Student: How does this nanobody sit on its target, the chloroplastic 30S ribosomal protein S6 from Rhodophyta?

Starting nanobody: QLQLVESGGGLVQPGGSLRLSCEASGFTFRSSIMGWYRQAPGKQRELVAFINALGITDYADSVKGRFTISRDNAKNTVYLQMNSLRPEDTAIYYCATILRDDYGTGDTPTYWGKGTPVTVSS

Target: MILNNYETIYILRPNTSEDTSIELINSYKFIIQSHGGQNIFVQHKGRRHLSFSIKNNYDGIYVQINYEGNGVIVKALEKAMKFNDSIIRYLTIRQNLTHANIVQI

Structure prediction before any mutation:
Amino acid sequence: MILNNYETIYILRPNTSEDTSIELINSYKFIIQSHGGQNIFVQHKGRRHLSFSIKNNYDGIYVQINYEGNGVIVKALEKAMKFNDSIIRYLTIRQNLTHANIVQI
Amino acid sequence: QLQLVESGGGLVQPGGSLRLSCEASGFTFRSSIMGWYRQAPGKQRELVAFINALGITDYADSVKGRFTISRDNAKNTVYLQMNSLRPEDTAIYYCATILRDDYGTGDTPTYWGKGTPVTVSS
């Protein structure tokens, strides 16, 4: 299976409980790992103010998950996020490989 | 020791039903995510369904509307009710979980049961 580097960021409604946030992280790890994904790194970005009011939500809880996966994993993960009432928004980016700092040869 | 033991597989005719069970031990079941996978001969293992500690479920498109995952925390057991079975549902069905790590940032071990075979044939 060929794996690529992905980053998924999702925003929870600010009234989401800590227990719910933790359960969602565990569910998303399960999706990734059970489909053969690996090298998961979760960053709890914390509560942040939204810079716009399109959804009438000024705050959100930001979570970032980096992982090695494929399109099947991304589709399964985003499907789970799409149908979760606690998630305001999500975005997945396929990341480029490591930037090399140019070192004199 | 973490153990997952599947049961309830067997031979069934198309259109029939089976209920698979997975009894778990060696971890806090009520706070775990549980899933069912299947592997048909010559194919890769695929997710069938999962259920988390909050009761949130998800299903593969191929089984949605026919299969139901559920859990009984008093019995440390997760179930897969399989209705309207088709020959393409023939596979070994595996129960799976990951170790819970509430504040961990990385991978956690994945555990699999031994599997229970299901054959759907006329």
């Amino acid at each position: 299976m060929i794996l690529n580097n992905y980053e998924t960021i999702y925003i929870l409604r600010p009234n989401t409980s800590e227990d719910t946030s933790i359960e969602l992280i565990n569910s998303y790890k399960f999706i990734i790992q059970s489909h053969g994904g690996q090298n998961i790194f979760v960053q709890h970005k914390g509560r942040r103010h939204l810079s716009f009011s399109i959804k009438n939500n000024y705050d959100g809880i930001y979570v970032q998950i980096n992982y090695e996966g494929n399109g099947v994993i991304v589709k399964a993960l985003e499907k789970a996020m799409k149908f979760n009432d606690s998630i305001i928004r999500y975005l997945t980016i396929r990341q480029n490989l490591t930037h090399a700092n140019i070192v004199q040869i | 020791q973490l153990q997952l033991v599947e049961s309830g597989g067997g031979l069934v005719q198309p259109g029939g039903s089976l209920r698979l069970s997975c009894e778990a031990s060696g971890f806090t079941f009520r706070s775990s995510i549980m899933g069912w996978y299947r592997q048909a001969p010559g194919k890769q293992r695929e997710l069938v369904a999962f259920i988390n500690a909050l009761g949130i479920t998800d299903y593969a498109d191929s089984v949605k509307g026919r299969f139901t995952i559920s859990r009984d925390n008093a019995k440390n057991t997760v179930y897969l009710q399989m209705n309207s079975l088709r020959p393409e549902d023939t596979a070994i069905y595996y129960c799976a979980t990951i170790l819970r790590d509430d504040y961990g940032t990385g991978d956690t071990p994945t555990y699999w049961g031994k599997g229970t075979p299901v054959t759907v044939s006329s």

Tutor: Every structure and outcome here comes from computational prediction, with nothing measured in an assay. Numbering runs sequentially along each chain, without an antibody scheme.

Binder residues I33, Y37, F50, A96 and I98 gather around F30 on a target helix. CDR3 reaches on to a target strand, pairing with the backbone of V42. Binder R100 forms a salt bridge with target E23, while binder D58 and D61 bridge to target K79.

Student: With that as the template, what do R100A and D101Q in CDR3 do?

Tutor: The predicted effect is strongly negative, and no reliable pose emerges. Alanine cannot replace arginine's salt bridge to target E23 or its packing on N26. Binder D101 only grazes the target, so losing arginine is the likelier cause, though the changes are not separated.

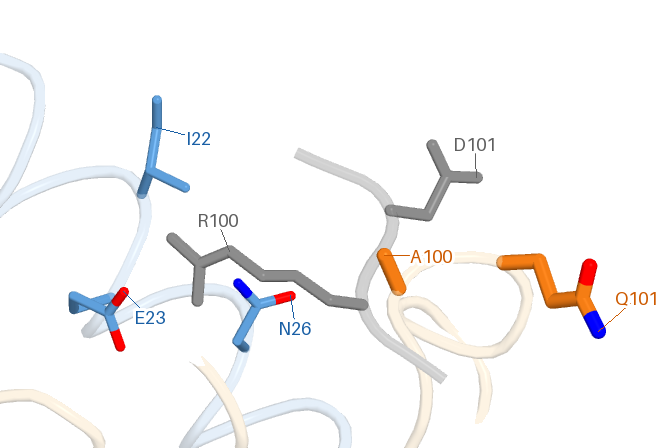
R100A and D101Q are laid onto the template's pose near target I22, E23 and N26, with old side chains gray, new ones orange and target residues blue. Each close-up shows one of several predicted models, with close polar atoms joined by dashes; some don't hold up in repeat predictions, and the text doesn't count them.

Student: What about D58N in CDR2 with T110I in CDR3?

Tutor: The modelled interface improves, and this candidate becomes the template. Binder position 58 gives up its salt bridge to target K79 and just brushes A80. Binder position 110 trades a hydrogen bond to target Q33 for packing on S34. A nonpolar side chain may suit that edge of the helix, but either change could be responsible.

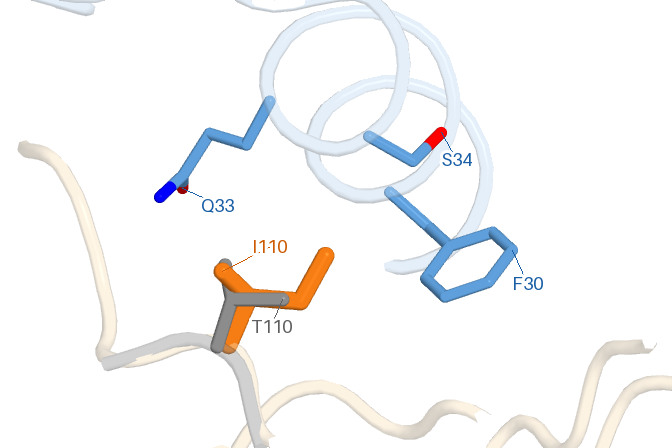
T110I is shown beside target F30, Q33 and S34.

Student: How do F50N and N58M fare in CDR2?

Tutor: They underperform in silico. Binder F50 rests against target S27, F30 and I31, whereas asparagine hardly reaches that patch. Methionine picks up target I31, but plausibly too little to replace the ring's hydrophobic coverage.

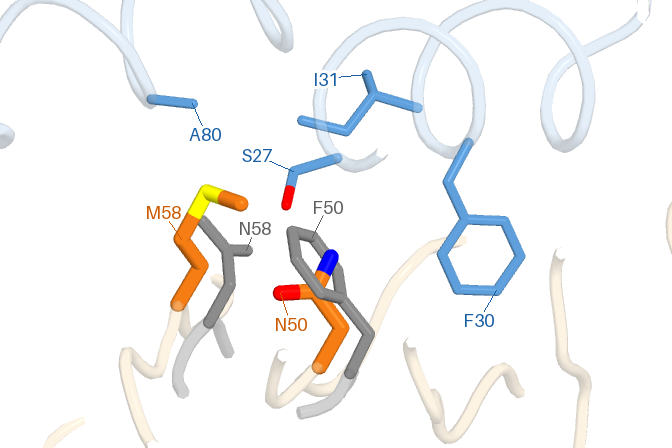
F50N and N58M appear with target S27, F30, I31 and A80.

Student: And T105I in CDR3?

Tutor: It is predicted to diminish binding. Isoleucine keeps the backbone hydrogen bond with target V42 and the contact with F41, but stops packing on V42. Neighbouring binder G104 also loses its hydrogen bond to target K29, suggesting that the extra bulk nudges the loop.

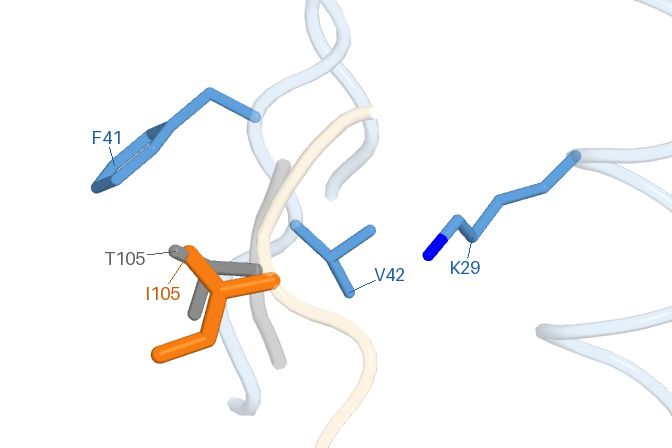
T105I is drawn with target K29, F41 and V42.

Student: Suppose I33T in CDR1 comes with T105G?

Tutor: The modelled interface deteriorates sharply, leaving no trustworthy pose. In the template, binder I33 lies against target N26, S27 and F30, and binder T105 against target F41 and V42. Both changes remove packing surface, and glycine may also loosen the loop, but their shares are unknown.

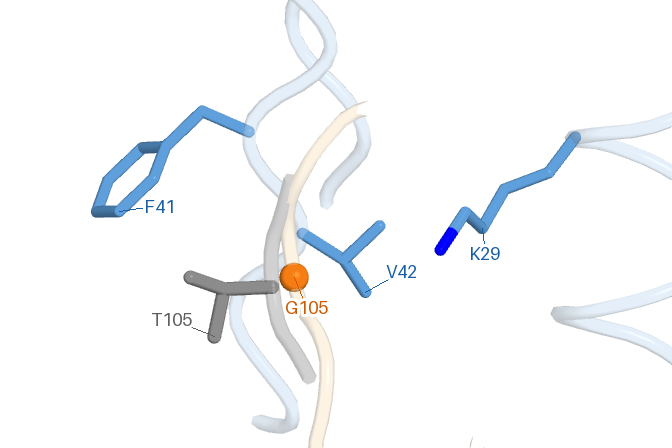
T105G is shown near target K29, F41 and V42.

Student: What happens with F50I and N52D in CDR2?

Tutor: This candidate outperforms the template in silico and replaces it. Isoleucine retains only target F30 from the ring's contacts. Binder position 52 leaves target E23 and lies at the fringe of A80. Meanwhile, binder S31 gains a hydrogen bond to target E23 and binder I33 reaches target I31, while binder Y37 loses contacts with target F30 and S34. The nanobody seems to settle differently, since the changed residues' own contacts do not explain the gain.

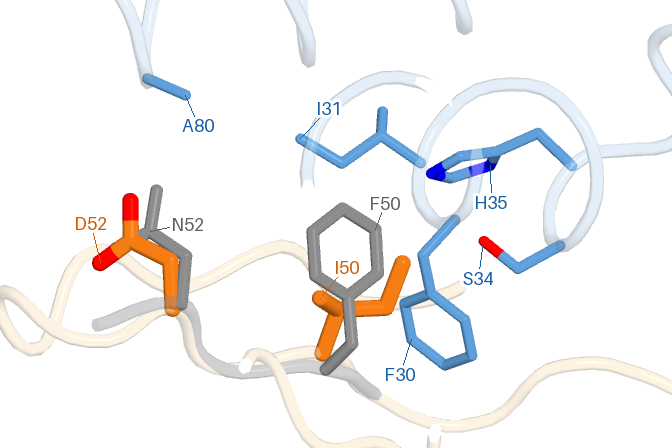
F50I and N52D appear with target F30, I31, S34, H35 and A80, with the old binder laid onto the new pose.

Student: What if D52N restores the asparagine while I50 stays?

Tutor: The predicted effect is heavily negative, and the placement becomes uncertain. Binder D52 therefore matters alongside I50, although it scarcely meets target A80. Its charge may favor the shifted arrangement. That need depends on context, because the earlier templates dock with N52 and F50.

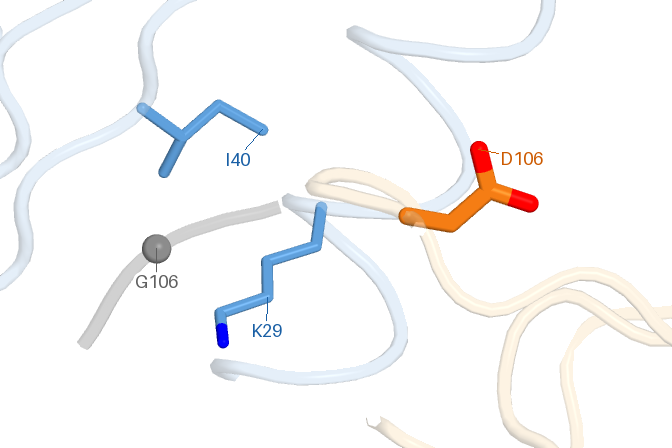
G106D, one of the changes considered next, is laid onto the template's pose near target K29 and I40.

Student: What do L54D in CDR2 and G106D in CDR3 do?

Tutor: They are predicted to diminish binding greatly, with no dependable pose. In the template, binder L54 leans on target N84, and the backbone of binder G106 hydrogen-bonds to target K29. Aspartate might seem a good partner for lysine, but a side chain could crowd this stretch of loop. Losing the leucine may contribute too.

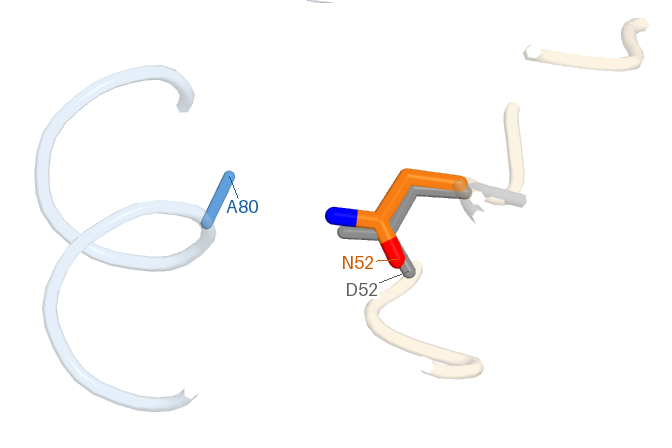
D52N, from the preceding candidate, is laid onto the template's pose near target A80.

Student: How does I98M in CDR3 compare?

Tutor: It underperforms in silico, although methionine touches the same target residues, N26, K29 and F30. Elsewhere, binder S31 loses its hydrogen bond to target E23, binder I33 leaves target I31, and binder Y37 regains earlier contacts. The stiffer, branched isoleucine may hold the newer arrangement better.

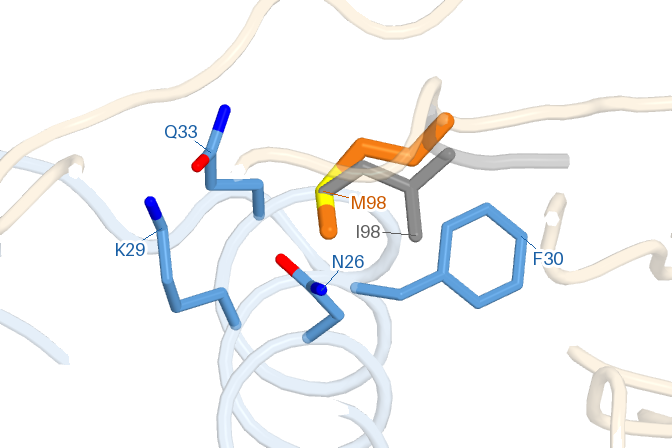
I98M is shown among target N26, K29, F30 and Q33.

Student: And R100Y?

Tutor: The modelled interface deteriorates severely, and no convincing pose remains. In this template, binder R100 forms salt bridges with target D19 and E23 and rests on I22. Tyrosine offers bulk without charge. Together with the earlier alanine candidate, this suggests that the acidic patch needs a positive partner.

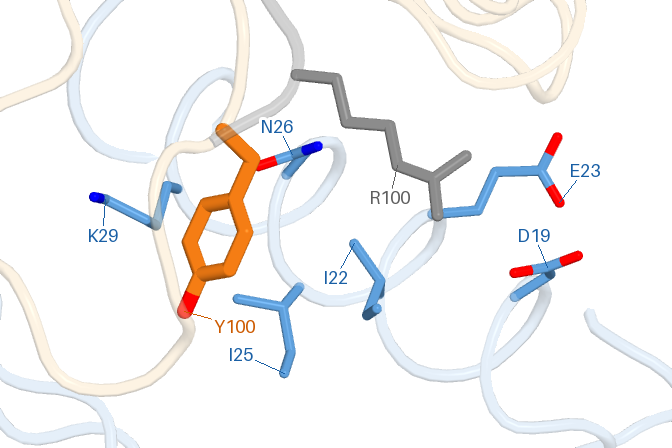
R100Y appears with target residues including D19, I22, E23 and N26.

Student: What comes of L99Y with G104S in CDR3?

Tutor: The predicted effect is strongly negative, with the pose unresolved. Binder L99 only skims target N26, while binder G104 bonds to target K29 through its backbone. Serine may disfavor a backbone shape that glycine allows, though the bulky tyrosine could also be at fault.

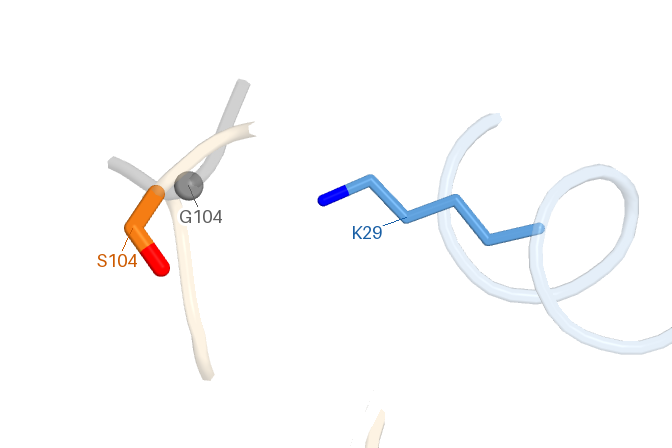
G104S is laid onto the template's pose beside target K29.

Student: What does S31H do in CDR1?

Tutor: It underperforms by a wide margin in silico. Serine packs against target E23 and hydrogen-bonds to it, whereas histidine makes only glancing contact. Binder I33, L47 and L54 also lose contacts with target I31, S34 and N84, respectively. A small hydroxyl group probably fits where a ring cannot.

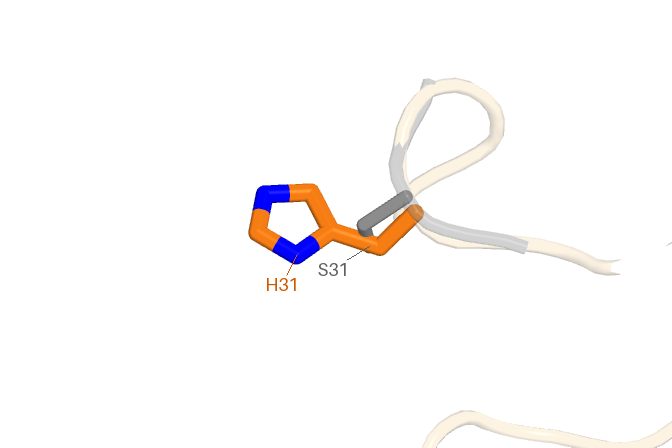
S31H is shown with the old binder laid onto the new pose and no target residue close enough to draw.

Student: How about D101K with G106Y?

Tutor: Predicted binding falls steeply, and the nanobody has no reliable placement. Binder D101 is peripheral to target N26 and K29, while the backbone of binder G106 bonds to that lysine. Tyrosine could distort the loop, or the new lysine could repel target K29. Neither candidate that alters G106 isolates it.

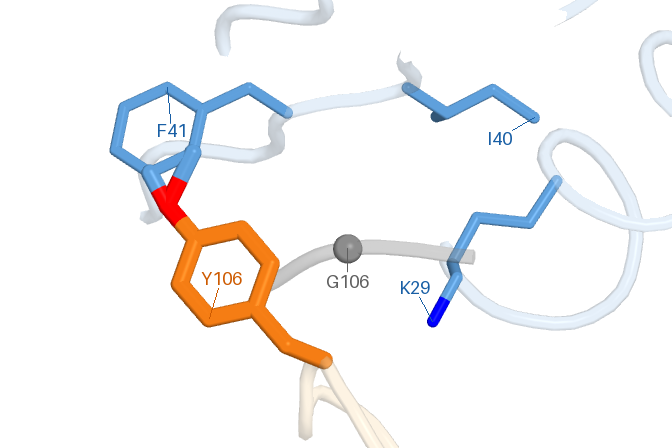
G106Y is drawn near target K29, I40 and F41.

Student: And G104W with D107M?

Tutor: Here the modelled interface deteriorates greatly, without a credible pose. Binder D107 hydrogen-bonds to the backbone of target N39 and I40, which methionine's side chain is ill suited to do. Tryptophan also adds great bulk where binder G104 meets target K29. Either could dislodge the loop.

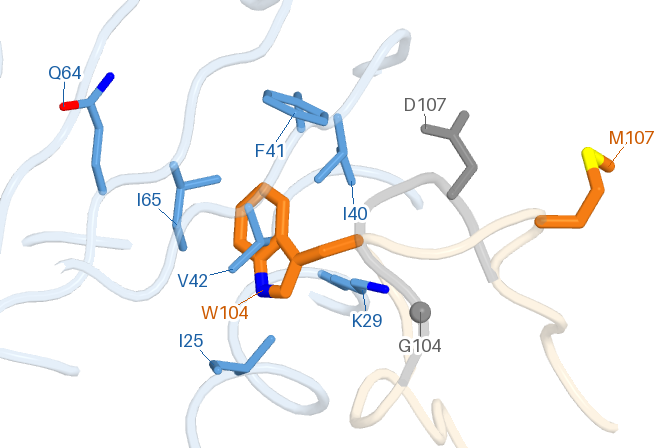
G104W and D107M are laid onto the template's pose near target residues including K29, I40, F41 and V42.

Student: What follows from I56R in CDR2 with I110F?

Tutor: The pair has a large negative predicted effect and leaves the pose in doubt. Binder I56 sits against target K79 and F83, where arginine would bring like charges together. Binder I110 contacts target F30 and Q33, where phenylalanine may be too large. Both explanations are inferences.

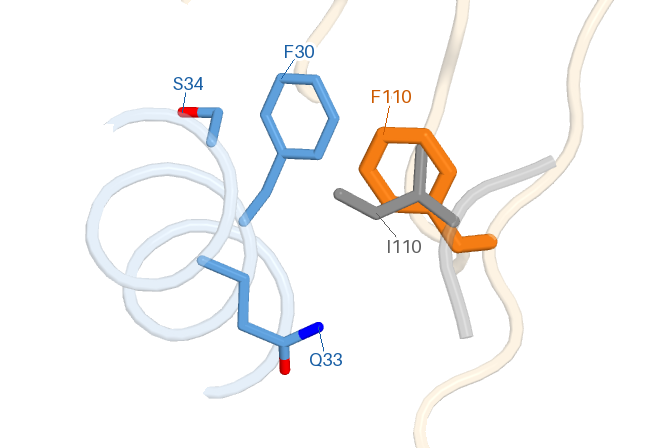
I110F is laid onto the template's pose beside target F30, Q33 and S34.

Student: What about I50H?

Tutor: It is predicted to boost binding, and it is carried forward. Isoleucine contacts only target F30, while histidine packs against target F30, I31 and H35 and hydrogen-bonds to H35. A polar ring seems well matched to a hydrophobic patch with a polar rim.

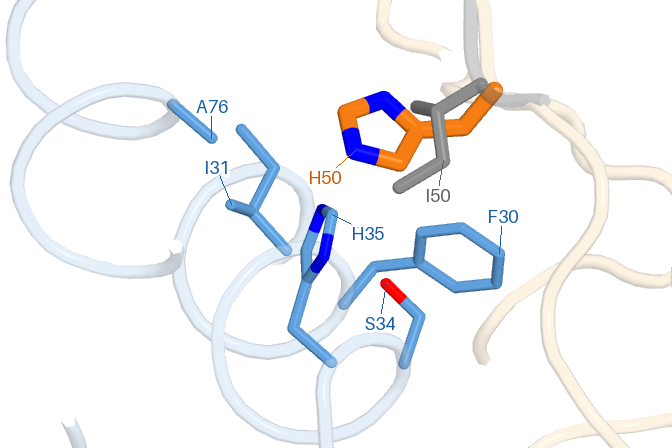
I50H appears with target F30, I31, S34, H35 and A76.

Student: Which design comes out best overall?

Tutor: The one carrying F50H, N52D, D58N and T110I relative to the start, which it far outperforms in silico, with a confidently predicted interface.

Its sequence: QLQLVESGGGLVQPGGSLRLSCEASGFTFRSSIMGWYRQAPGKQRELVAHIDALGITNYADSVKGRFTISRDNAKNTVYLQMNSLRPEDTAIYYCATILRDDYGTGDTPIYWGKGTPVTVSS

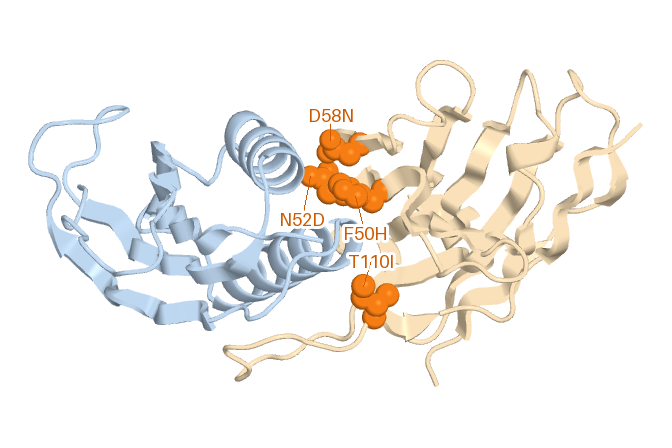
The whole final complex shows the target in pale blue and the binder in pale orange, with side chains that differ from the start as orange spheres.

Student: So what does this target want from a binder?

Tutor: The predictions favor compact hydrophobic side chains around target F30, supplied by binder I33, A96, I98 and I110, with H50 adding a ring that can hydrogen-bond. At the target's acidic D19 and E23, they favor a positive binder R100 and a small, polar S31. Binder D52 is preferred over asparagine, at least alongside I50, despite making little contact.

Along target K29 and N39 to V42, they favor keeping binder G104, T105, G106 and D107, whose hydrogen bonds largely involve backbone atoms, though most of that evidence comes from paired changes. They argue against crowding those glycines, removing the charge at binder position 100, putting a ring at 31, or assuming that similar hydrophobic side chains are interchangeable at 98.